# Side-chain replacements in a minibinder against a Novosphingobium tail assembly chaperone-like protein

The target was a tail assembly chaperone E/41/14-like protein from Novosphingobium, or possibly one domain of it. Its binding site was mostly helical, a surface of alanine, valine and methionine interspersed with aspartates and other polar residues.

Target sequence: MTDTTPAPAQAPASKSVVVTLAEPIKREGGDIASLTIRKPKGGDLRGTKLTDLVAADVDAVAKVIPRITTPAIVAHEFYGLEADDFAEVVGTVVGFFLNQAQREAMQAMTAA

Starting binder, 85 residues: SKTKRDLAETQKLRVRLKAKLDKLAASPSGEDAEEDAKTVKEIKDIIAELRKYEKNKKVRGYVAAVIVGGKFLLDTILAIKAANQ

Here is the predicted structure of the unmutated complex.
């Protein structure tokens, strides 16, 4: 038995966001048209600084993205996203590190 | 394209914003209140510049993240400095 806690008891990350890509990522075996981005756990952040992630540092986000996307995408696919898809993915990742009032402020800015 | 240019410009603004936040965080509490106030003003000015890009719907998500994340970091740094005075 692993010491991994069962998902229902750990489902603090039951929150995930589906991003529909305006321009699918091209891959052998089928294009990726959407990404499910889950709330990061502490291990997903290794090699990054939380303050860089909160500040929307592109290189910090690029390190985390392969660890939290389904299907998993690699850094060069993240860097290669069209600008609108890129902006949405970065905003989603940063949102996981904010409190509810801050996420609502982000949503109000993007909803108009 | 315009969207690619706007994304690049907002990324440049983010770099400047983070540099000013780091400068403020590194400044010892109470040692240079006038320099800290100048840095806070610069941070707020960069945020104001970023807001000009909100009307580009395609970069708006990135811009919102930079602004809200930046304000969060600023508020945290200032709270720590106030607690240490």
């Amino acid at each position: 038995m692993t010491d991994t806690t069962p998902a229902p008891a750990q489902a603090p990350a039951s929150k995930s966001v589906v991003v529909t890509l305006a321009e699918p990522i091209k891959r052998e075996g089928g294009d990726i048209a959407s990404l499910t981005i889950r709330k990061p756990k502490g291990g997903d952040l290794r090699g990054t600084k939380l303050t860089d992630l909160v500040a929307a540092d592109v290189d910090a986000v690029a390190k985390v993205i392969p660890r939290i996307t389904t299907p998993a995408i690699v850094a060069h696919e993240f860097y290669g996203l069209e600008a609108d898809d890129f902006a949405e993915v970065v905003g989603t990742v940063v949102g996981f590190f904010l409190n509810q009032a801050q996420r609502e402020a982000m949503q109000a800015m993007t909803a108009a | 394209s315009k969207t690619k240019r706007d994304l690049a410009e907002t990324q440049k603004l983010r770099v400047r914003l983070k540099a000013k936040l780091d400068k403020l965080a590194a400044s010892p509490s109470g040692e240079d209140a006038e320099e800290d106030a100048k840095t806070v003003k610069e941070i707020k000015d960069i945020i104001a510049e970023l807001r000009k890009y909100e009307k580009n719907k395609k970069v708006r998500g990135y811009v919102a993240a930079v602004i809200v994340g930046g304000k969060f970091l600023l508020d945290t740094i200032l709270a720590i400095k106030a607690a240490n005075q």

The binder met the site mainly through its first and third helices. Each step modified the template, meaning the best design so far. All structures and outcomes were predictions, unsupported by any experiment.

## E54L/Y62F

Binder Glu54, in helix 2, lay against target Met109, and binder Tyr62, in helix 3, against target Ala87 and Val90. With leucine and phenylalanine in their places, the modelled interface improved. Both kept their partners, and binder Val68 also reached Met109. Shedding polar groups probably suited these nonpolar neighbours, although this step alone could not apportion the credit. Both replacements were carried forward.

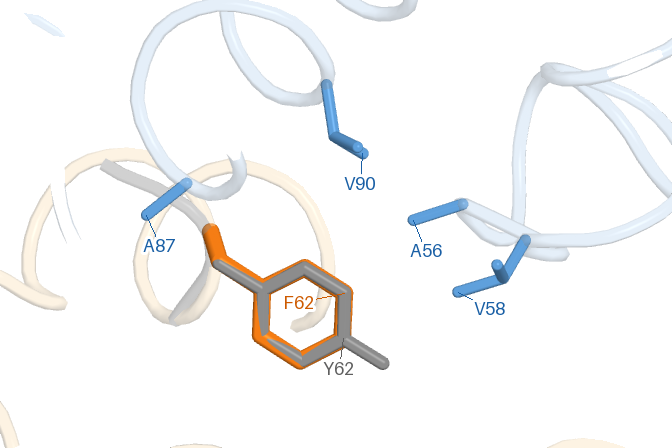
Y62F beside target Ala56, Val58, Ala87 and Val90, with the old side chain gray, the new one orange and target residues blue. In every panel, a dashed line is a polar contact in that particular model; the description keeps to bonds found in a majority of the models.

## R60I/F62I

Isoleucine replaced two helix 3 residues: Arg60, which touched target Thr110, and Phe62, which covered target Ala87 and Val90. The predicted effect was neutral, and the template stood. The isoleucines retained those contacts, and Ile62 formed a backbone-to-backbone hydrogen bond with Ala87. Neither the charge nor the ring appeared essential.

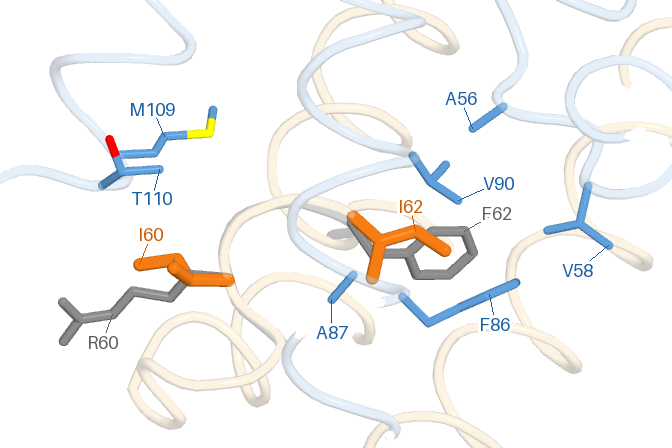
R60I/F62I among target Val58, Phe86, Ala87, Val90, Met109 and Thr110.

## R14Q

Arg14, in binder helix 1, hydrogen-bonded to the backbone of target Ala55, touched Ala56 and formed a salt bridge with Asp57. Its replacement by glutamine was computed to be favorable and entered the template. Gln14 gave up the salt bridge but kept the hydrogen bond and the Ala56 contact, while binder Lys18 and Phe62 gained packing against target Asp52 and Val58, respectively. The shorter, neutral side chain may have let its neighbours settle closer.

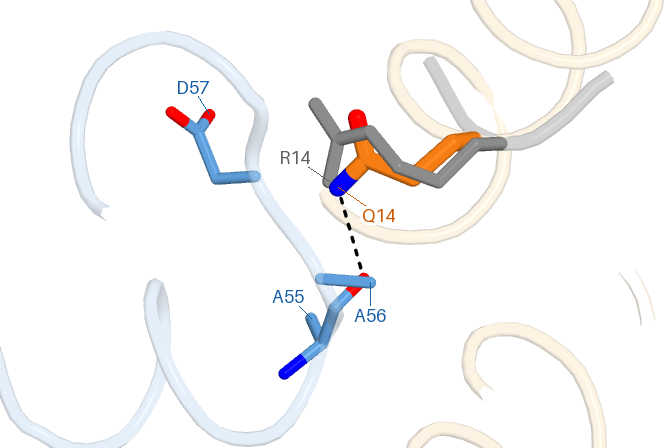
R14Q beside target Ala55, Ala56 and Asp57.

## K58D/A64W

Binder Lys58, a loop residue next to target Asp84, became aspartate, and Ala64, which faced target Met106 and Met109 from helix 3, became tryptophan. Predicted affinity was much lower, and the pair was discarded. Asp58 put a negative charge beside Asp84. Trp64 still touched both methionines, but binder Leu54 and Ile67 lost Met109. Repulsion, crowding or both could have been responsible.

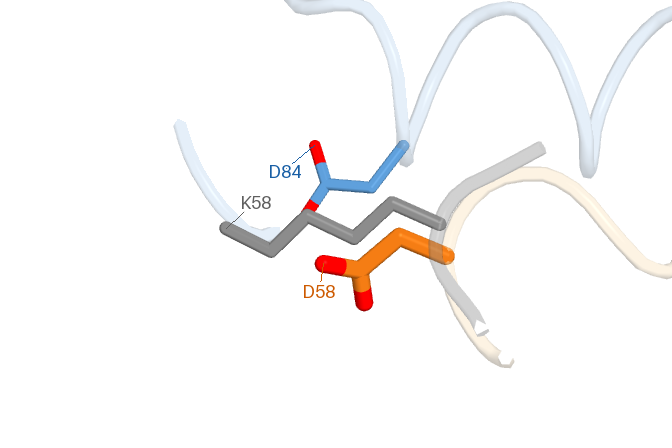
K58D next to target Asp84.

## K18S/F72Y

Serine replaced Lys18 of helix 1, which lay along target Thr51 and Ala55 and formed a salt bridge with Asp52, near the like charge of Lys49. Tyrosine replaced Phe72 of helix 3, which touched target Val54 and Gln102. The modelled interface deteriorated, so neither was kept. Ser18 had no lasting contact, whereas Tyr72 retained both partners. Losing the lysine's interactions was the likelier cause, though a cost from the tyrosine hydroxyl could not be excluded.

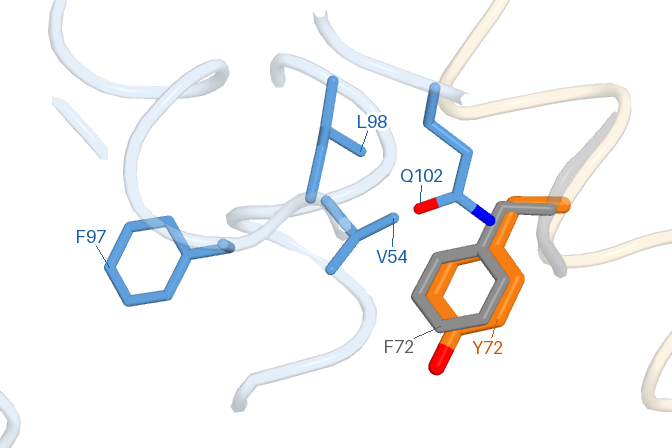
F72Y with target Val54, Phe97, Leu98 and Gln102.

## V59M/L73G

In helix 3, Val59, which only grazed target Ala87, became methionine, and Leu73, which rested on target Thr51, Val54 and Ala55, became glycine. The predicted effect was strongly negative, and the template was retained. Met59 remained peripheral, Gly73 held none of the leucine's contacts, and several helix 1 contacts lapsed. Removing the leucine plausibly emptied a hydrophobic patch, and glycine also tends to destabilize helices.

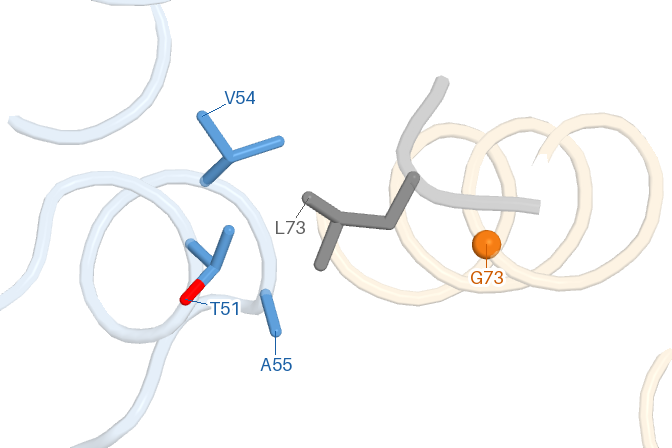
L73G opposite target Thr51, Val54 and Ala55.

## G61Y/F62V

Binder Gly61, in marginal contact with target Ala87, Gly91 and Thr110, became tyrosine, while Phe62, on target Val58, Ala87 and Val90, became valine. Predicted affinity was about the same, and neither was adopted. Tyr61 reached target Glu88, Gly91, Met106 and Thr110, but Val62 fell short of Val58. Gain and loss may have cancelled, or both may have mattered little.

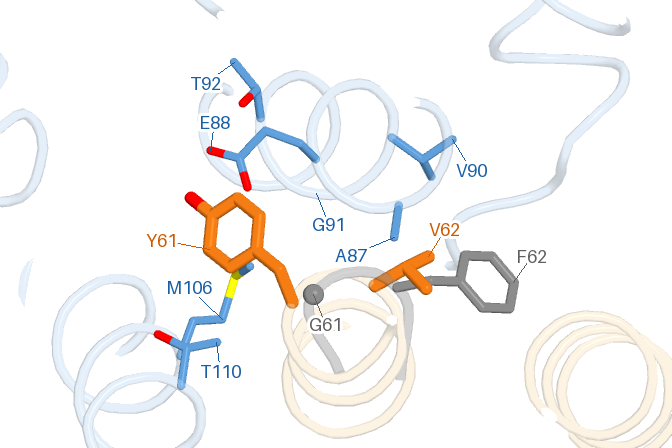
G61Y/F62V among target Ala87, Glu88, Val90, Gly91, Met106 and Thr110.

## R60K

Binder Arg60, which leaned on target Thr110 and hydrogen-bonded to its backbone, was exchanged for lysine. The replacement was computed to be neutral, so arginine stayed. Lysine reproduced both interactions, as might be expected of another long, flexible hydrogen-bond donor.

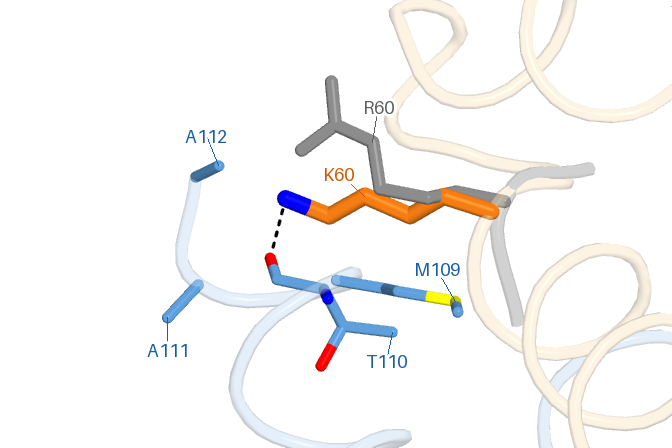
R60K near target Met109, Thr110, Ala111 and Ala112.

## F62Y

This step restored the original tyrosine at binder position 62, where phenylalanine touched target Val58, Ala87 and Val90. The modelled interface was essentially unchanged, and the template kept Phe62. Tyrosine made the same contacts. Its hydroxyl thus seemed unimportant, suggesting that the first step's gain owed more to E54L, although the template had since acquired Gln14.

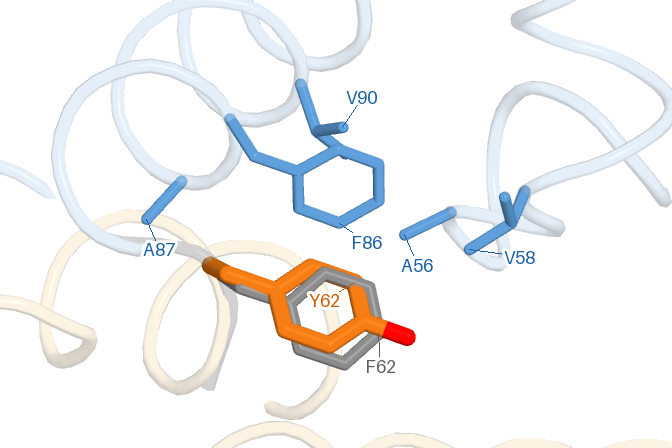
F62Y with target Ala56, Val58, Phe86, Ala87 and Val90.

## A65V/L73M

Valine replaced Ala65, which faced target Val94 from helix 3, and methionine replaced Leu73, the partner of target Thr51, Val54 and Ala55. The pair was computed to be highly unfavorable and was dropped. Val65 added contacts with target Gly91 and Met106, while Met73 retained only Ala55. The branched valine may have wedged a close-fitting region apart, or the flexible methionine may have filled the leucine's space poorly.

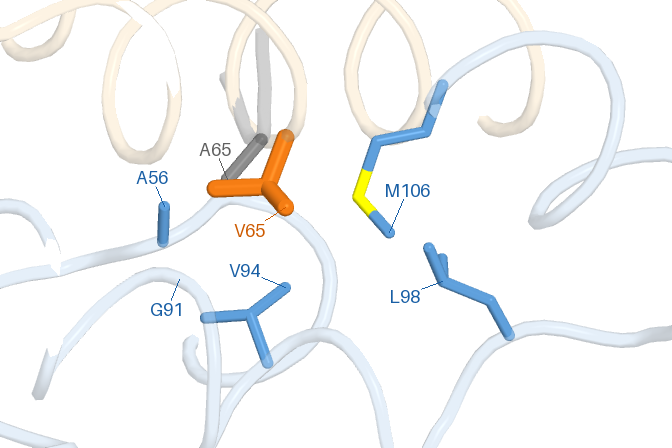
A65V amid target Ala56, Gly91, Val94, Leu98 and Met106.

## I67V

Ile67, a helix 3 neighbour of target Met109, was shortened to valine. Predicted affinity hardly moved, and isoleucine remained. Val67 still reached Met109, so the extra carbon appeared dispensable.

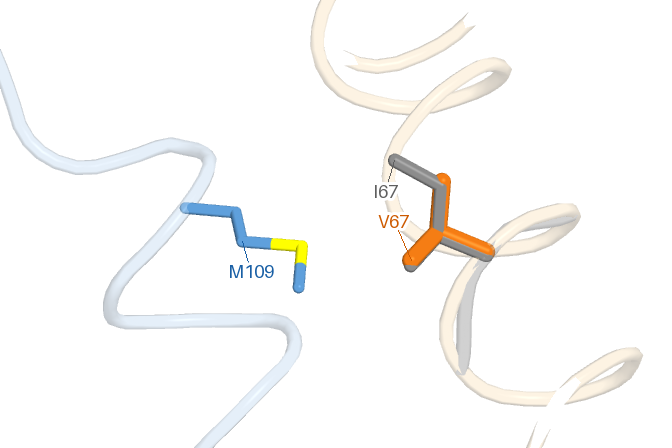
I67V against target Met109.

## G69F

Gly69 of helix 3, which just brushed target Val54, became phenylalanine. The modelled interface deteriorated severely, and glycine was kept. The binder could no longer be placed reliably on the target, leaving no contacts to interpret. Possibly the helix passed too close to the target here to admit a ring.

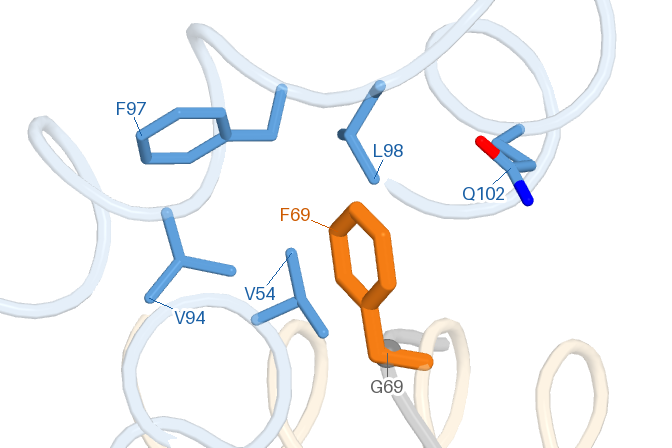
G69F with target Val54, Val94, Phe97, Leu98 and Gln102.

## K18Y/L73M

Binder Lys18, the salt-bridge partner of target Asp52, became tyrosine, and Leu73, on target Thr51, Val54 and Ala55, became methionine. Predicted affinity was far lower, and the template stood. No dependable binding geometry emerged to explain the loss. Both positions had featured in earlier unfavorable pairs, which suggested that they mattered, but neither had been changed alone.

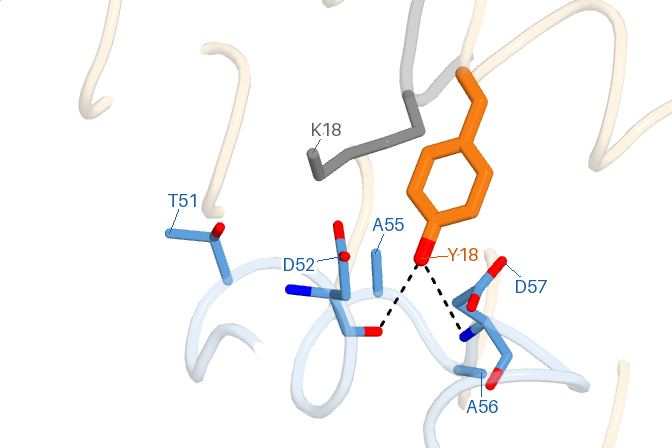
K18Y with target Thr51, Asp52, Ala55, Ala56 and Asp57.

## I67M

Methionine took the place of binder Ile67, alongside target Met109. The predicted effect was negligible, and the replacement was not retained. Met67 preserved the contact, as valine had, so this position seemed to accept nonpolar side chains of various shapes.

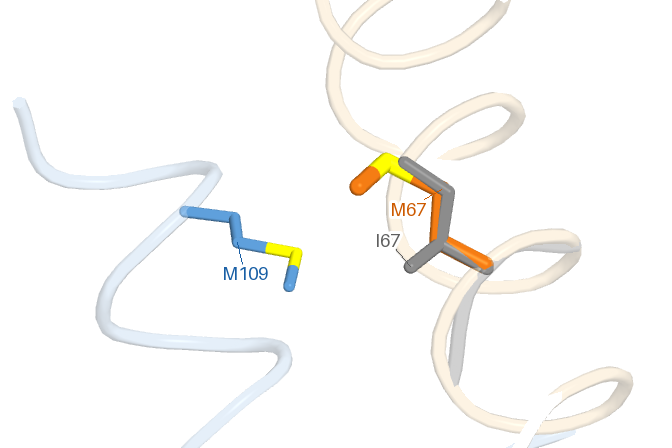
I67M against target Met109.

## Q14N/V68Y

Binder Gln14, which touched target Ala56 and bonded to the Ala55 backbone, became asparagine. Val68 of helix 3, nestled among target Gln102, Ala105, Met106 and Met109, became tyrosine. Together they were computed to be very unfavorable and were set aside. Asn14 hydrogen-bonded to the backbones of Ala55 and Ala56, but Tyr68 found no stable partner, and binder Lys18 lost target Thr51 and Ala55. The ring was probably too large for the valine's niche, though asparagine may have contributed.

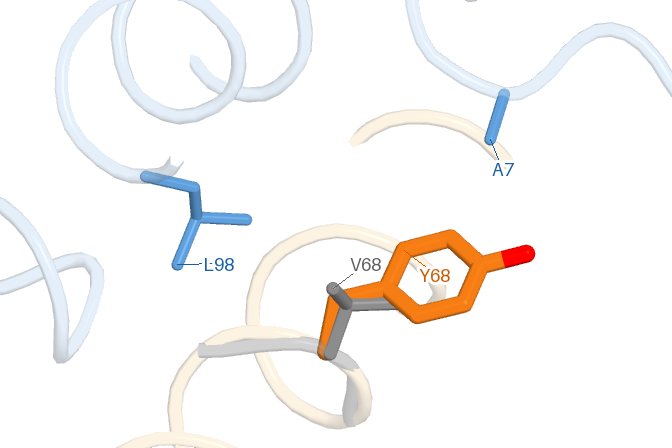
V68Y with target Ala7 and Leu98, the old binder superimposed on the new pose.

## R60H/V68P

Histidine replaced binder Arg60, on target Thr110, and proline replaced Val68, among target Gln102, Ala105, Met106 and Met109. The predicted effect was sharply negative, and neither was carried forward. The binder's placement was too uncertain to assign contacts. Proline, lacking a backbone amide hydrogen, may have disrupted helix 3, but the histidine's share remained unknown.

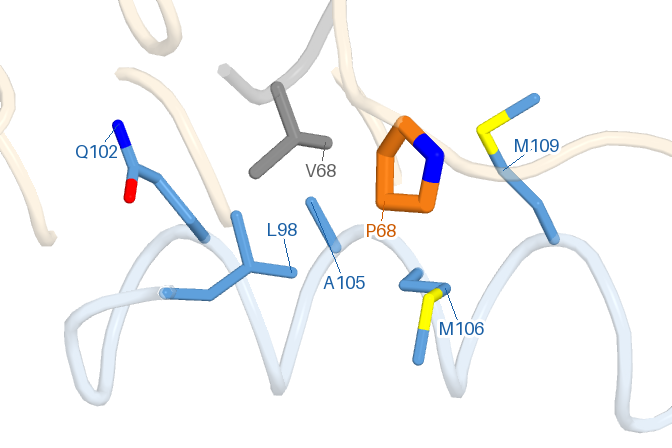
V68P with target Leu98, Gln102, Ala105, Met106 and Met109.

## L7Y/V59I

Leu7 of helix 1, against target Ala83 and Phe86, became tyrosine, and binder Val59, at the fringe of target Ala87, became isoleucine. The modelled interface held steady, and the template was unchanged. Tyr7 kept only Phe86, while Ile59 skimmed Ala83 and Ala87. This edge of the site appeared tolerant.

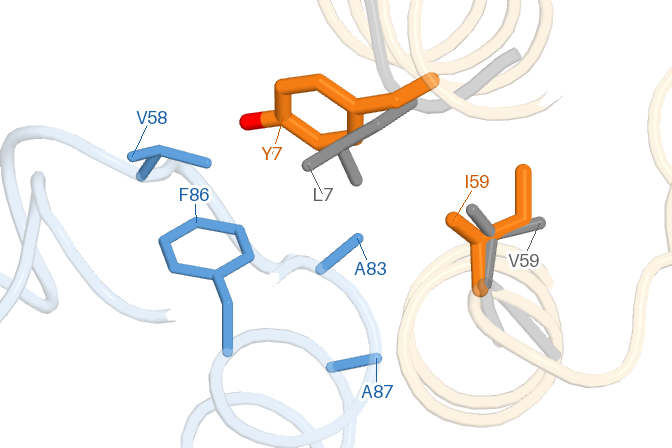
L7Y/V59I near target Val58, Ala83, Phe86 and Ala87.

## The design carrying R14Q/E54L/Y62F

The best design overall combined the replacements of the first and third steps. Its modelled interface was greatly improved over the start and was predicted with confidence.

Final binder: SKTKRDLAETQKLQVRLKAKLDKLAASPSGEDAEEDAKTVKEIKDIIAELRKYLKNKKVRGFVAAVIVGGKFLLDTILAIKAANQ

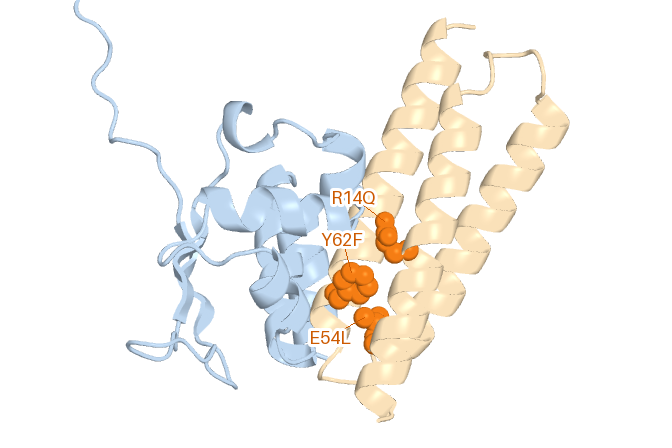
The final complex, with the target pale blue, the binder pale orange and the side chains of R14Q/E54L/Y62F as orange spheres.

## What the target wanted from a binder

The predictions favored a close-fitting nonpolar face on binder helix 3: Phe62 on target Val58, Ala87 and Val90, a compact Val68 beside target Met106 and Met109, and Phe72 and Leu73 around target Val54. Leucine at binder position 54 seemed to suit Met109 better than glutamate. On helix 1, they favored glutamine over arginine at position 14, bonded to the target Ala55 backbone, and apparently lysine at 18, paired with target Asp52.

Binder positions 60, 62 and 67 accepted several side chains, and tyrosine at 7 or 61 was tolerated in paired replacements. The clearest predicted liability was a bulky ring in place of Gly69. Evidence from pairs also argued against enlarging binder Ala64 or Ala65, putting tyrosine or proline at 68, replacing Lys18 or Leu73, and setting an acidic residue 58 beside target Asp84.